# Side-chain changes in a minibinder against a Porphyromonas chorismate-binding protein

Target, the chorismate-binding protein: MEPLLETFCLENKQLFHLKYHQDRVRWSTGQEIDISLFTKAIKSDPSYTLAQKGKWRVSVTYSPSSILSIRFVPYQVPEIGLLKPTTIKENFYSYKWADRSQFESIKKELPRGTEPLFILDGLVTDTSFTNVVLEKDGQLFTPKSYLLKGTKRCCLLDKGIIHECDITLEDLRHYDTIHLVNAMLSPHQLTLPIEAVL

Starting minibinder, 84 residues: MTEKEKNFLLLATLALVADERIEDNVMRFNGYIYYLDEKTGVLYEYDLATGEGSAMNEDQFDDLGWKVALKIAKLEGYDYSDEY

Predicted complex (target, then binder):
Amino acid sequence: MEPLLETFCLENKQLFHLKYHQDRVRWSTGQEIDISLFTKAIKSDPSYTLAQKGKWRVSVTYSPSSILSIRFVPYQVPEIGLLKPTTIKENFYSYKWADRSQFESIKKELPRGTEPLFILDGLVTDTSFTNVVLEKDGQLFTPKSYLLKGTKRCCLLDKGIIHECDITLEDLRHYDTIHLVNAMLSPHQLTLPIEAVL
Amino acid sequence: MTEKEKNFLLLATLALVADERIEDNVMRFNGYIYYLDEKTGVLYEYDLATGEGSAMNEDQFDDLGWKVALKIAKLEGYDYSDEY
């Protein structure tokens, strides 16, 4: 099996959303791998000692049989100003592969600060690194047609904060704003007016 | 890890982005001198402007770790592609 990724939010010594990481590891591998193997490996890594203050992105590359590498990066919100609708023919990223080459190929044709918004069968899906949440009149909606089972997306759904619906590219003009969400990003942390969708 | 091992790791990591490596165990960074006493394993922080300093406590250790990590990340360029 090709290597997989799990990206944890570590903030002030706490690892977040372990249940959802557990669920995604089961989804990706088809196996019940105890998430404690991941948290023990993170906490045993020498870099963990240096990551005790602030918010950190902790990227774990793994296979069903082993943890391959762990990387700690102090978190900074990406600078994204525009979204470009980008038609794809299929969901090529239903598992969180460590190999990101298909995203990289698409993104290198885009200006810095422009992120693709993938469209599949006329429906809005994800960006290259987030699920999306559309806001209208203070209510939050997320496409049923996601590519990746994002841990934050699942958490927001379970809490009743966001609601699934089919959202076509043409539907976007009826929303006020679009939020980019992932393990590191909650709604309103990386947010664009709907007019930023080209 | 022991306290000595943690302090050595922080100093070694700091050496990657220090403004000046004065000795193997002495670094200048952001207006401070960081000195690791190799016998005791104690890491000291001295203010260059005042010459005052003391053994680093846990908050100072964690703060330096954050600042060093940010400098490293800035030099490498941030790659958010695996956040998803």

In the starting complex, the binder's first helix lay against target Pro46, Thr49 and Leu50, and its second helix extended across target Lys53, Gly54, Trp56 and Pro74. The binder's acidic, tyrosine-rich tail ran past target Arg57 and ended among target Asp126, Phe129 and Leu148.

Structures and effects alike came from computation, not from experiment. Each trial was compared with the parent sequence, the best design up to that point.

## 1. E58Q, E83A and Y84M

Together, E58Q, E83A and Y84M left predicted binding about the same, and the parent sequence stayed. Binder Ala83 lacked the glutamate's salt bridge to target Arg57 but formed a backbone hydrogen bond with target Ala183. Binder Met84 kept much of the tyrosine's packing, while position 58 in the second helix lost only a glancing contact. A new salt bridge from binder Glu76 to target Arg71 may have helped offset the losses.

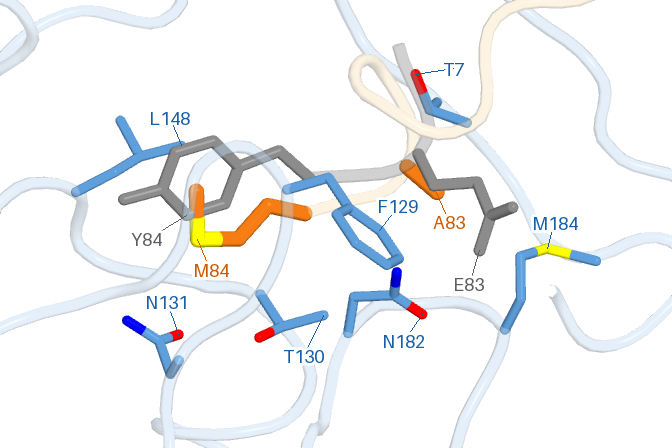
Y84M and E83A near target Phe129, Leu148 and Asn182, with old side chains in gray, new ones in orange and target residues in blue. Each close-up shows one of several predicted models, with close polar atoms joined by dashes; a bond that most other predictions lack is treated as absent in the text.

## 2. A73G, Y80Q and E83R

The changes A73G, Y80Q and E83R were predicted to diminish binding and were dropped. Binder Gln80 lost the tyrosine's packing against target Pro78, Ile80 and Phe129, and binder Arg83 brought positive charge near target Arg57 and Arg100. Glycine may also have loosened the second helix, but the three effects could not be separated.

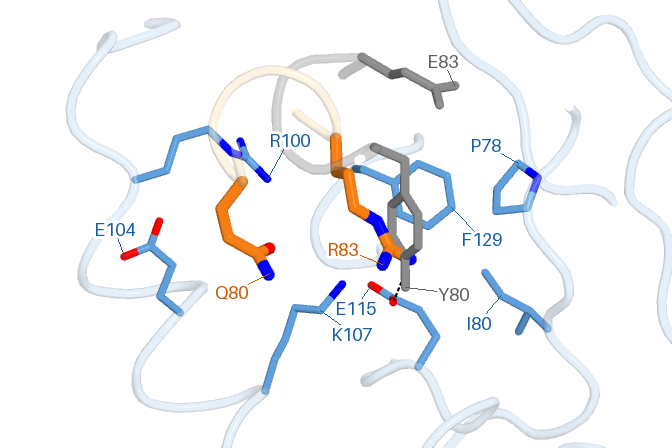
E83R and Y80Q with target Pro78, Ile80, Arg100 and Phe129.

## 3. D62E

D62E diminished predicted binding and was not kept. In the binder's second helix, aspartate had rested against target Lys53; the longer glutamate kept that contact and also reached target Gln52. The contacts did not explain the decline.

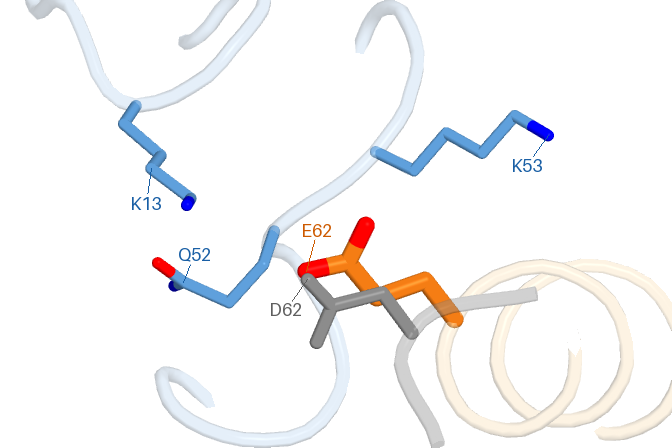
D62E beside target Lys13, Gln52 and Lys53.

## 4. L10F, T13R and Y80V

Combining L10F, T13R and Y80V was predicted to diminish binding greatly, so the parent sequence stood. The variant could not be placed reliably on the target. Binder Leu10 and Thr13 had both touched target Leu50, where added bulk or charge may have fitted poorly. Valine also offered less surface than binder Tyr80 for covering target Pro78 and Phe129.

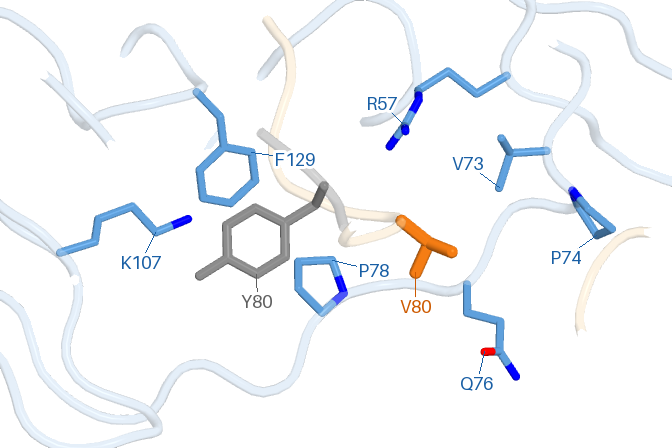
Y80V among target Val73, Pro78 and Phe129.

## 5. D79Q, E83I and Y84F

Predicted binding diminished with D79Q, E83I and Y84F, and the set was discarded. Binder positions 79 and 83 both lost their polar links to target Arg57, as did the unchanged binder Asp82. Of the terminal tyrosine's packing partners, phenylalanine retained only target Phe129. This suggested a broad loosening of the tail that could not be assigned to one change.

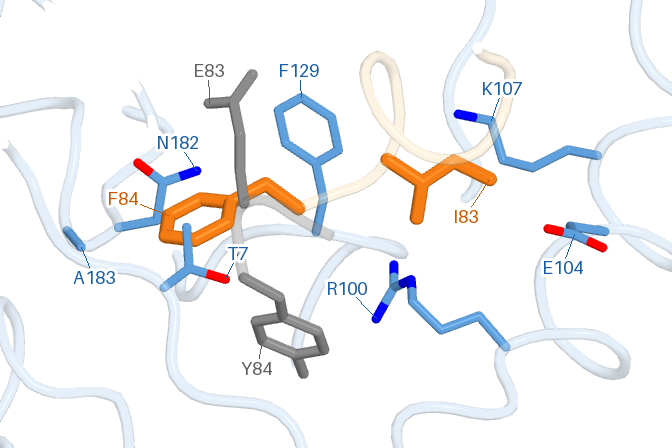
Y84F and E83I with target Arg100, Phe129 and Asn182.

## 6. L70R

L70R made little difference to predicted binding and was not adopted. Like leucine, the arginine in the binder's second helix lay against target Pro74, and it added a hydrogen bond to the backbone of target Tyr75. Its aliphatic stem apparently stood in for leucine, with no net benefit from the extra bond.

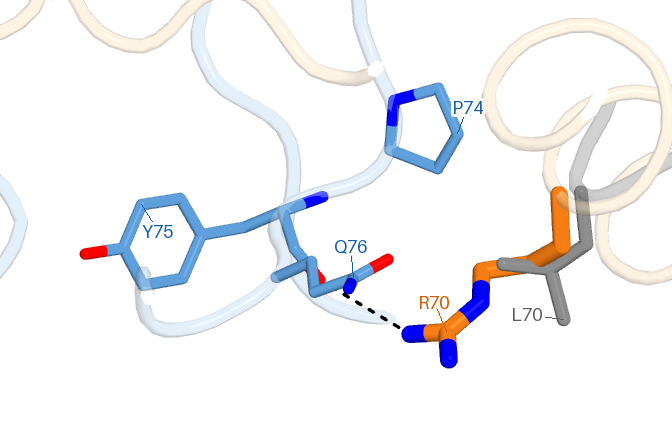
L70R beside target Pro74, Tyr75 and Gln76.

## 7. E83D

E83D was predicted to boost binding and entered the parent sequence. Binder Asp83 preserved the salt bridge to target Arg57 and the hydrogen bond to target Tyr75, while giving up contact with target Phe129 and Asn182. Binder Asp82 switched its salt bridge from target Arg57 to Arg71. The shorter acid may have let the tail settle more comfortably between these arginines.

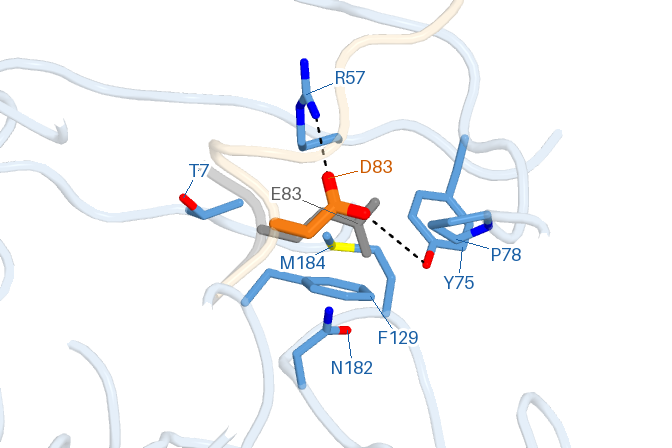
E83D with target Arg57, Tyr75, Asn182 and Met184.

## 8. Y78R

With Y78R, modelled binding diminished, and the tyrosine was retained. Binder Tyr78 had hydrogen-bonded to target Arg57 and lain against target Val73, Tyr75 and Gln76. Arginine kept only the valine contact from that set and sat close to target Arg71, so repulsion between like charges probably compounded the loss.

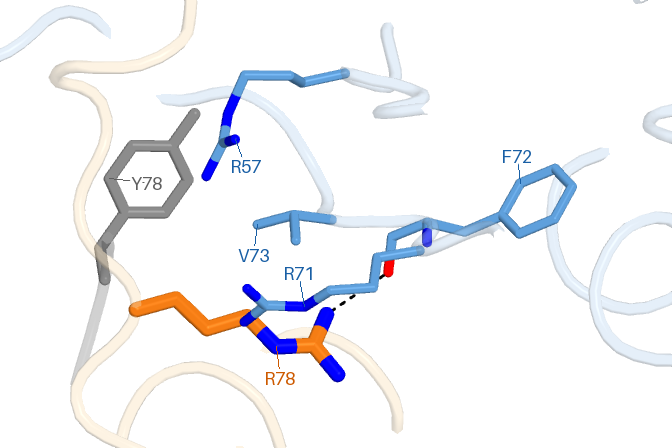
Y78R near target Arg57, Arg71 and Val73, with the old binder laid onto the new pose.

## 9. K4Q

Predicted binding was essentially unchanged by K4Q, and the parent sequence stayed. Neither lysine nor glutamine at this position in the binder's first helix made lasting contact with the target.

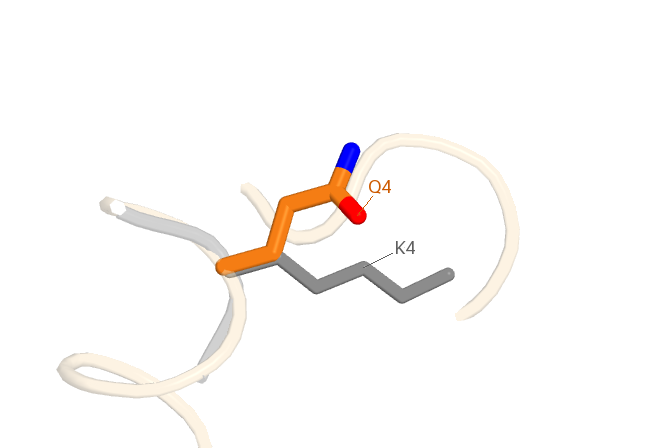
K4Q, with no target residue near enough to be drawn.

## 10. K4Q, F8A and A69N

K4Q, F8A and A69N jointly boosted predicted binding, and all were carried forward. Binder positions 4 and 8 made no steady target contact before or after, while binder Asn69 touched target Trp56 and Pro74 as alanine had. Since K4Q alone had been neutral, the gain presumably involved F8A, A69N or the combination, but the contacts did not reveal how.

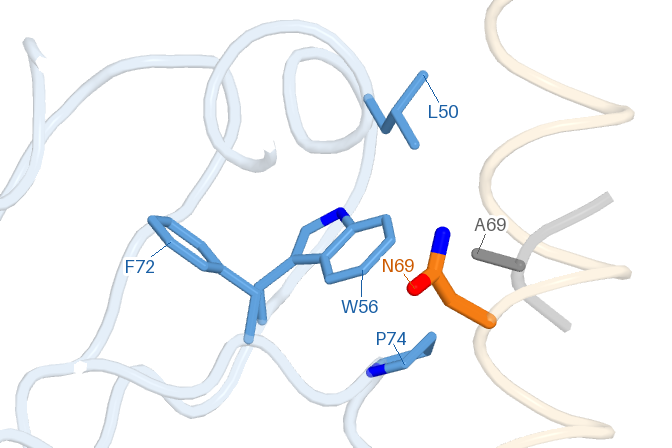
A69N with target Leu50, Trp56 and Pro74.

## 11. S81Y

S81Y was predicted to leave binding much as it was and was set aside. Binder Ser81 had hydrogen-bonded to target Arg100 through both backbone and side chain. Tyrosine kept the backbone bond and exchanged the other for packing against target Lys107, apparently an even trade.

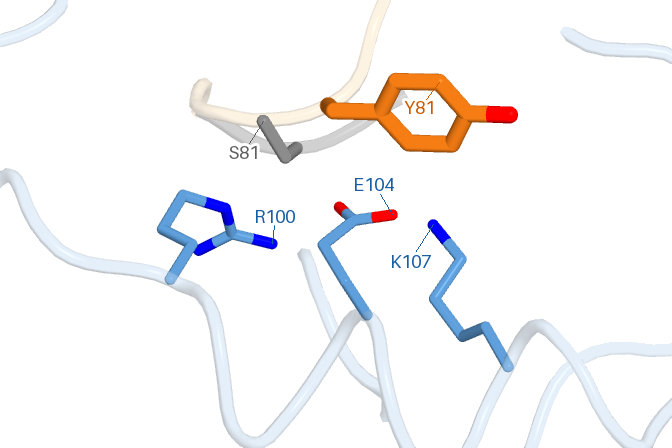
S81Y near target Arg100, Glu104 and Lys107.

## 12. Y84F

On its own, Y84F had no appreciable effect on computed binding and was not kept. Removing the binder's hydroxyl cost hydrogen bonds to target Asp126 and Thr127, but the ring still nestled against target Phe129, Thr130 and Leu148, and its backbone bonded to target Lys96. Packing seemed to matter more here than the hydroxyl, and Y84F alone was unlikely to explain trial 5.

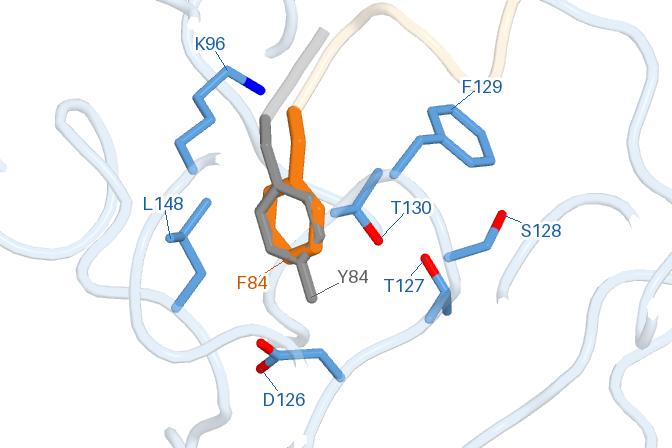
Y84F among target Asp126, Phe129, Thr130 and Leu148.

## 13. N69F

N69F was predicted to diminish binding, so asparagine stayed. Binder Phe69 kept the contacts with target Trp56 and Pro74 and added target Ser47 and Leu50. However, binder Met1 and Lys6 lost touch with target Pro46 and Thr49, respectively, suggesting that the bulky ring had displaced the start of the binder.

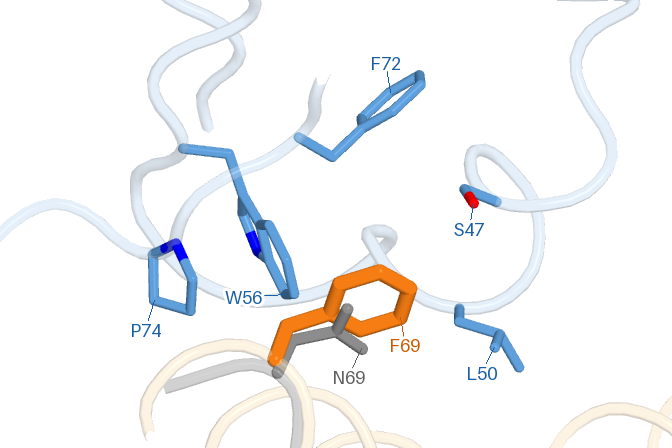
N69F with target Ser47, Leu50, Trp56 and Pro74.

## 14. K6F, Y78F and S81D

K6F, Y78F and S81D sharply diminished predicted binding and were rejected. No dependable bound structure emerged, leaving the cause uncertain. In the parent sequence, binder Lys6 had touched target Thr49, binder Tyr78 had rested on target Arg71 and Val73, and binder Ser81 had bonded to target Arg100, so both helix and tail may have been disturbed.

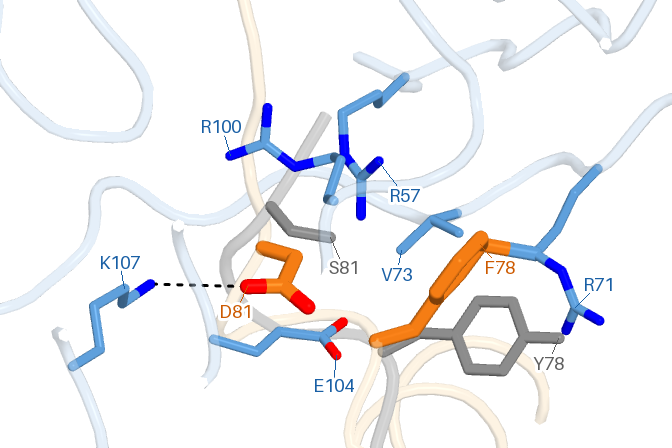
Y78F and S81D with target Arg57, Arg71, Val73 and Arg100.

## 15. L10E

The single change L10E was predicted to diminish binding severely and was dropped. Binder Leu10 had made a hydrophobic contact with target Leu50, whereas the variant had no reliable placement. A carboxylate would probably have had to shed water there without gaining a polar partner.

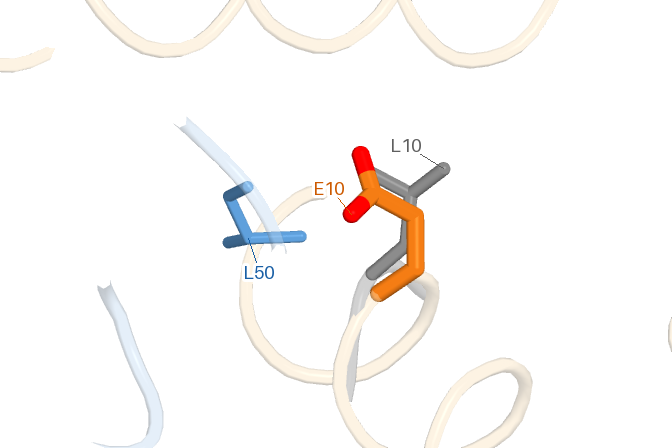
L10E beside target Leu50, with the variant laid onto the earlier design's pose.

## 16. W66F

W66F boosted predicted binding and was adopted. In the binder's second helix, phenylalanine kept tryptophan's contacts with target Gly54, Trp56 and Pro74 but no longer reached target Lys55. Binder Glu58 gained a salt bridge to target Lys13, and binder Asp63 gained packing against target Lys53. The smaller ring may have allowed the helix to sit closer.

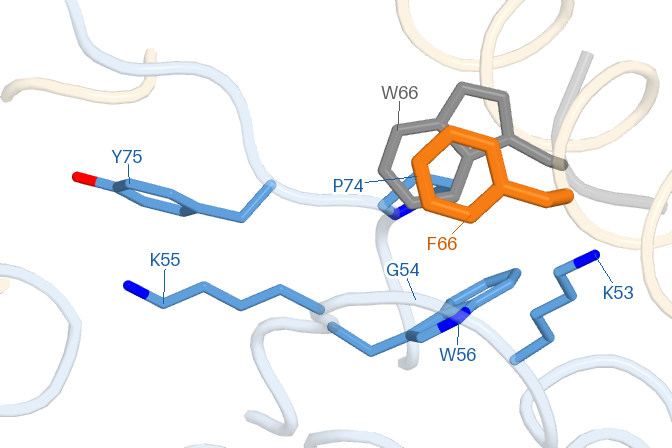
W66F with target Gly54, Lys55, Trp56 and Pro74.

## The resulting design and the target's preferences

The best design overall carried K4Q, F8A, W66F, A69N and E83D: MTEQEKNALLLATLALVADERIEDNVMRFNGYIYYLDEKTGVLYEYDLATGEGSAMNEDQFDDLGFKVNLKIAKLEGYDYSDDY

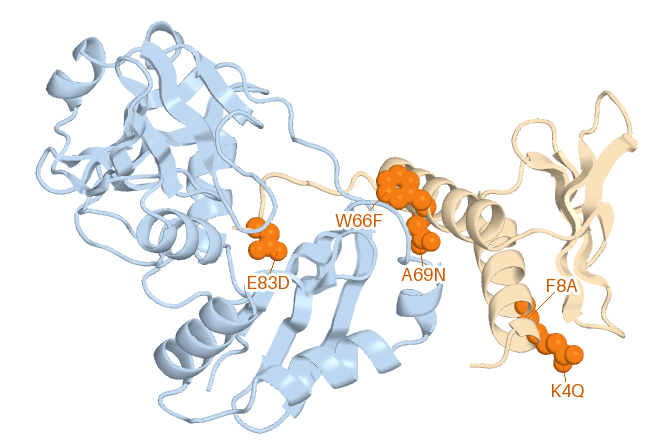
The whole final complex, with the target in pale blue, the binder in pale orange and side chains that differ from the start as orange spheres.

This design was predicted to bind far better than the starting one, with a confidently modelled interface. Along the helices, the predictions favored nonpolar cover for target Leu50, supplied by binder Leu10 alongside Leu9, Thr13 and Phe61. Against target Trp56 and Pro74 they favored moderate size: phenylalanine over tryptophan at binder position 66, and asparagine over phenylalanine at 69. Binder Glu58, Asp63 and Glu76 paired with target Lys13, Lys53 and Arg71, respectively.

In the binder's tail, the predictions favored tyrosine at 78, a short acid at 83 and a large side chain at 84 able to pack against target Phe129 and Leu148. Binder Tyr80 also packed extensively, though it was never changed alone. The tail's exact partners varied between models: binder Asp83 finally paired with target Lys96 instead of Arg57. The clearest things to avoid were an acid facing target Leu50, a positive charge beside target Arg71, a bulky ring at binder position 69 and a longer acid at binder position 62.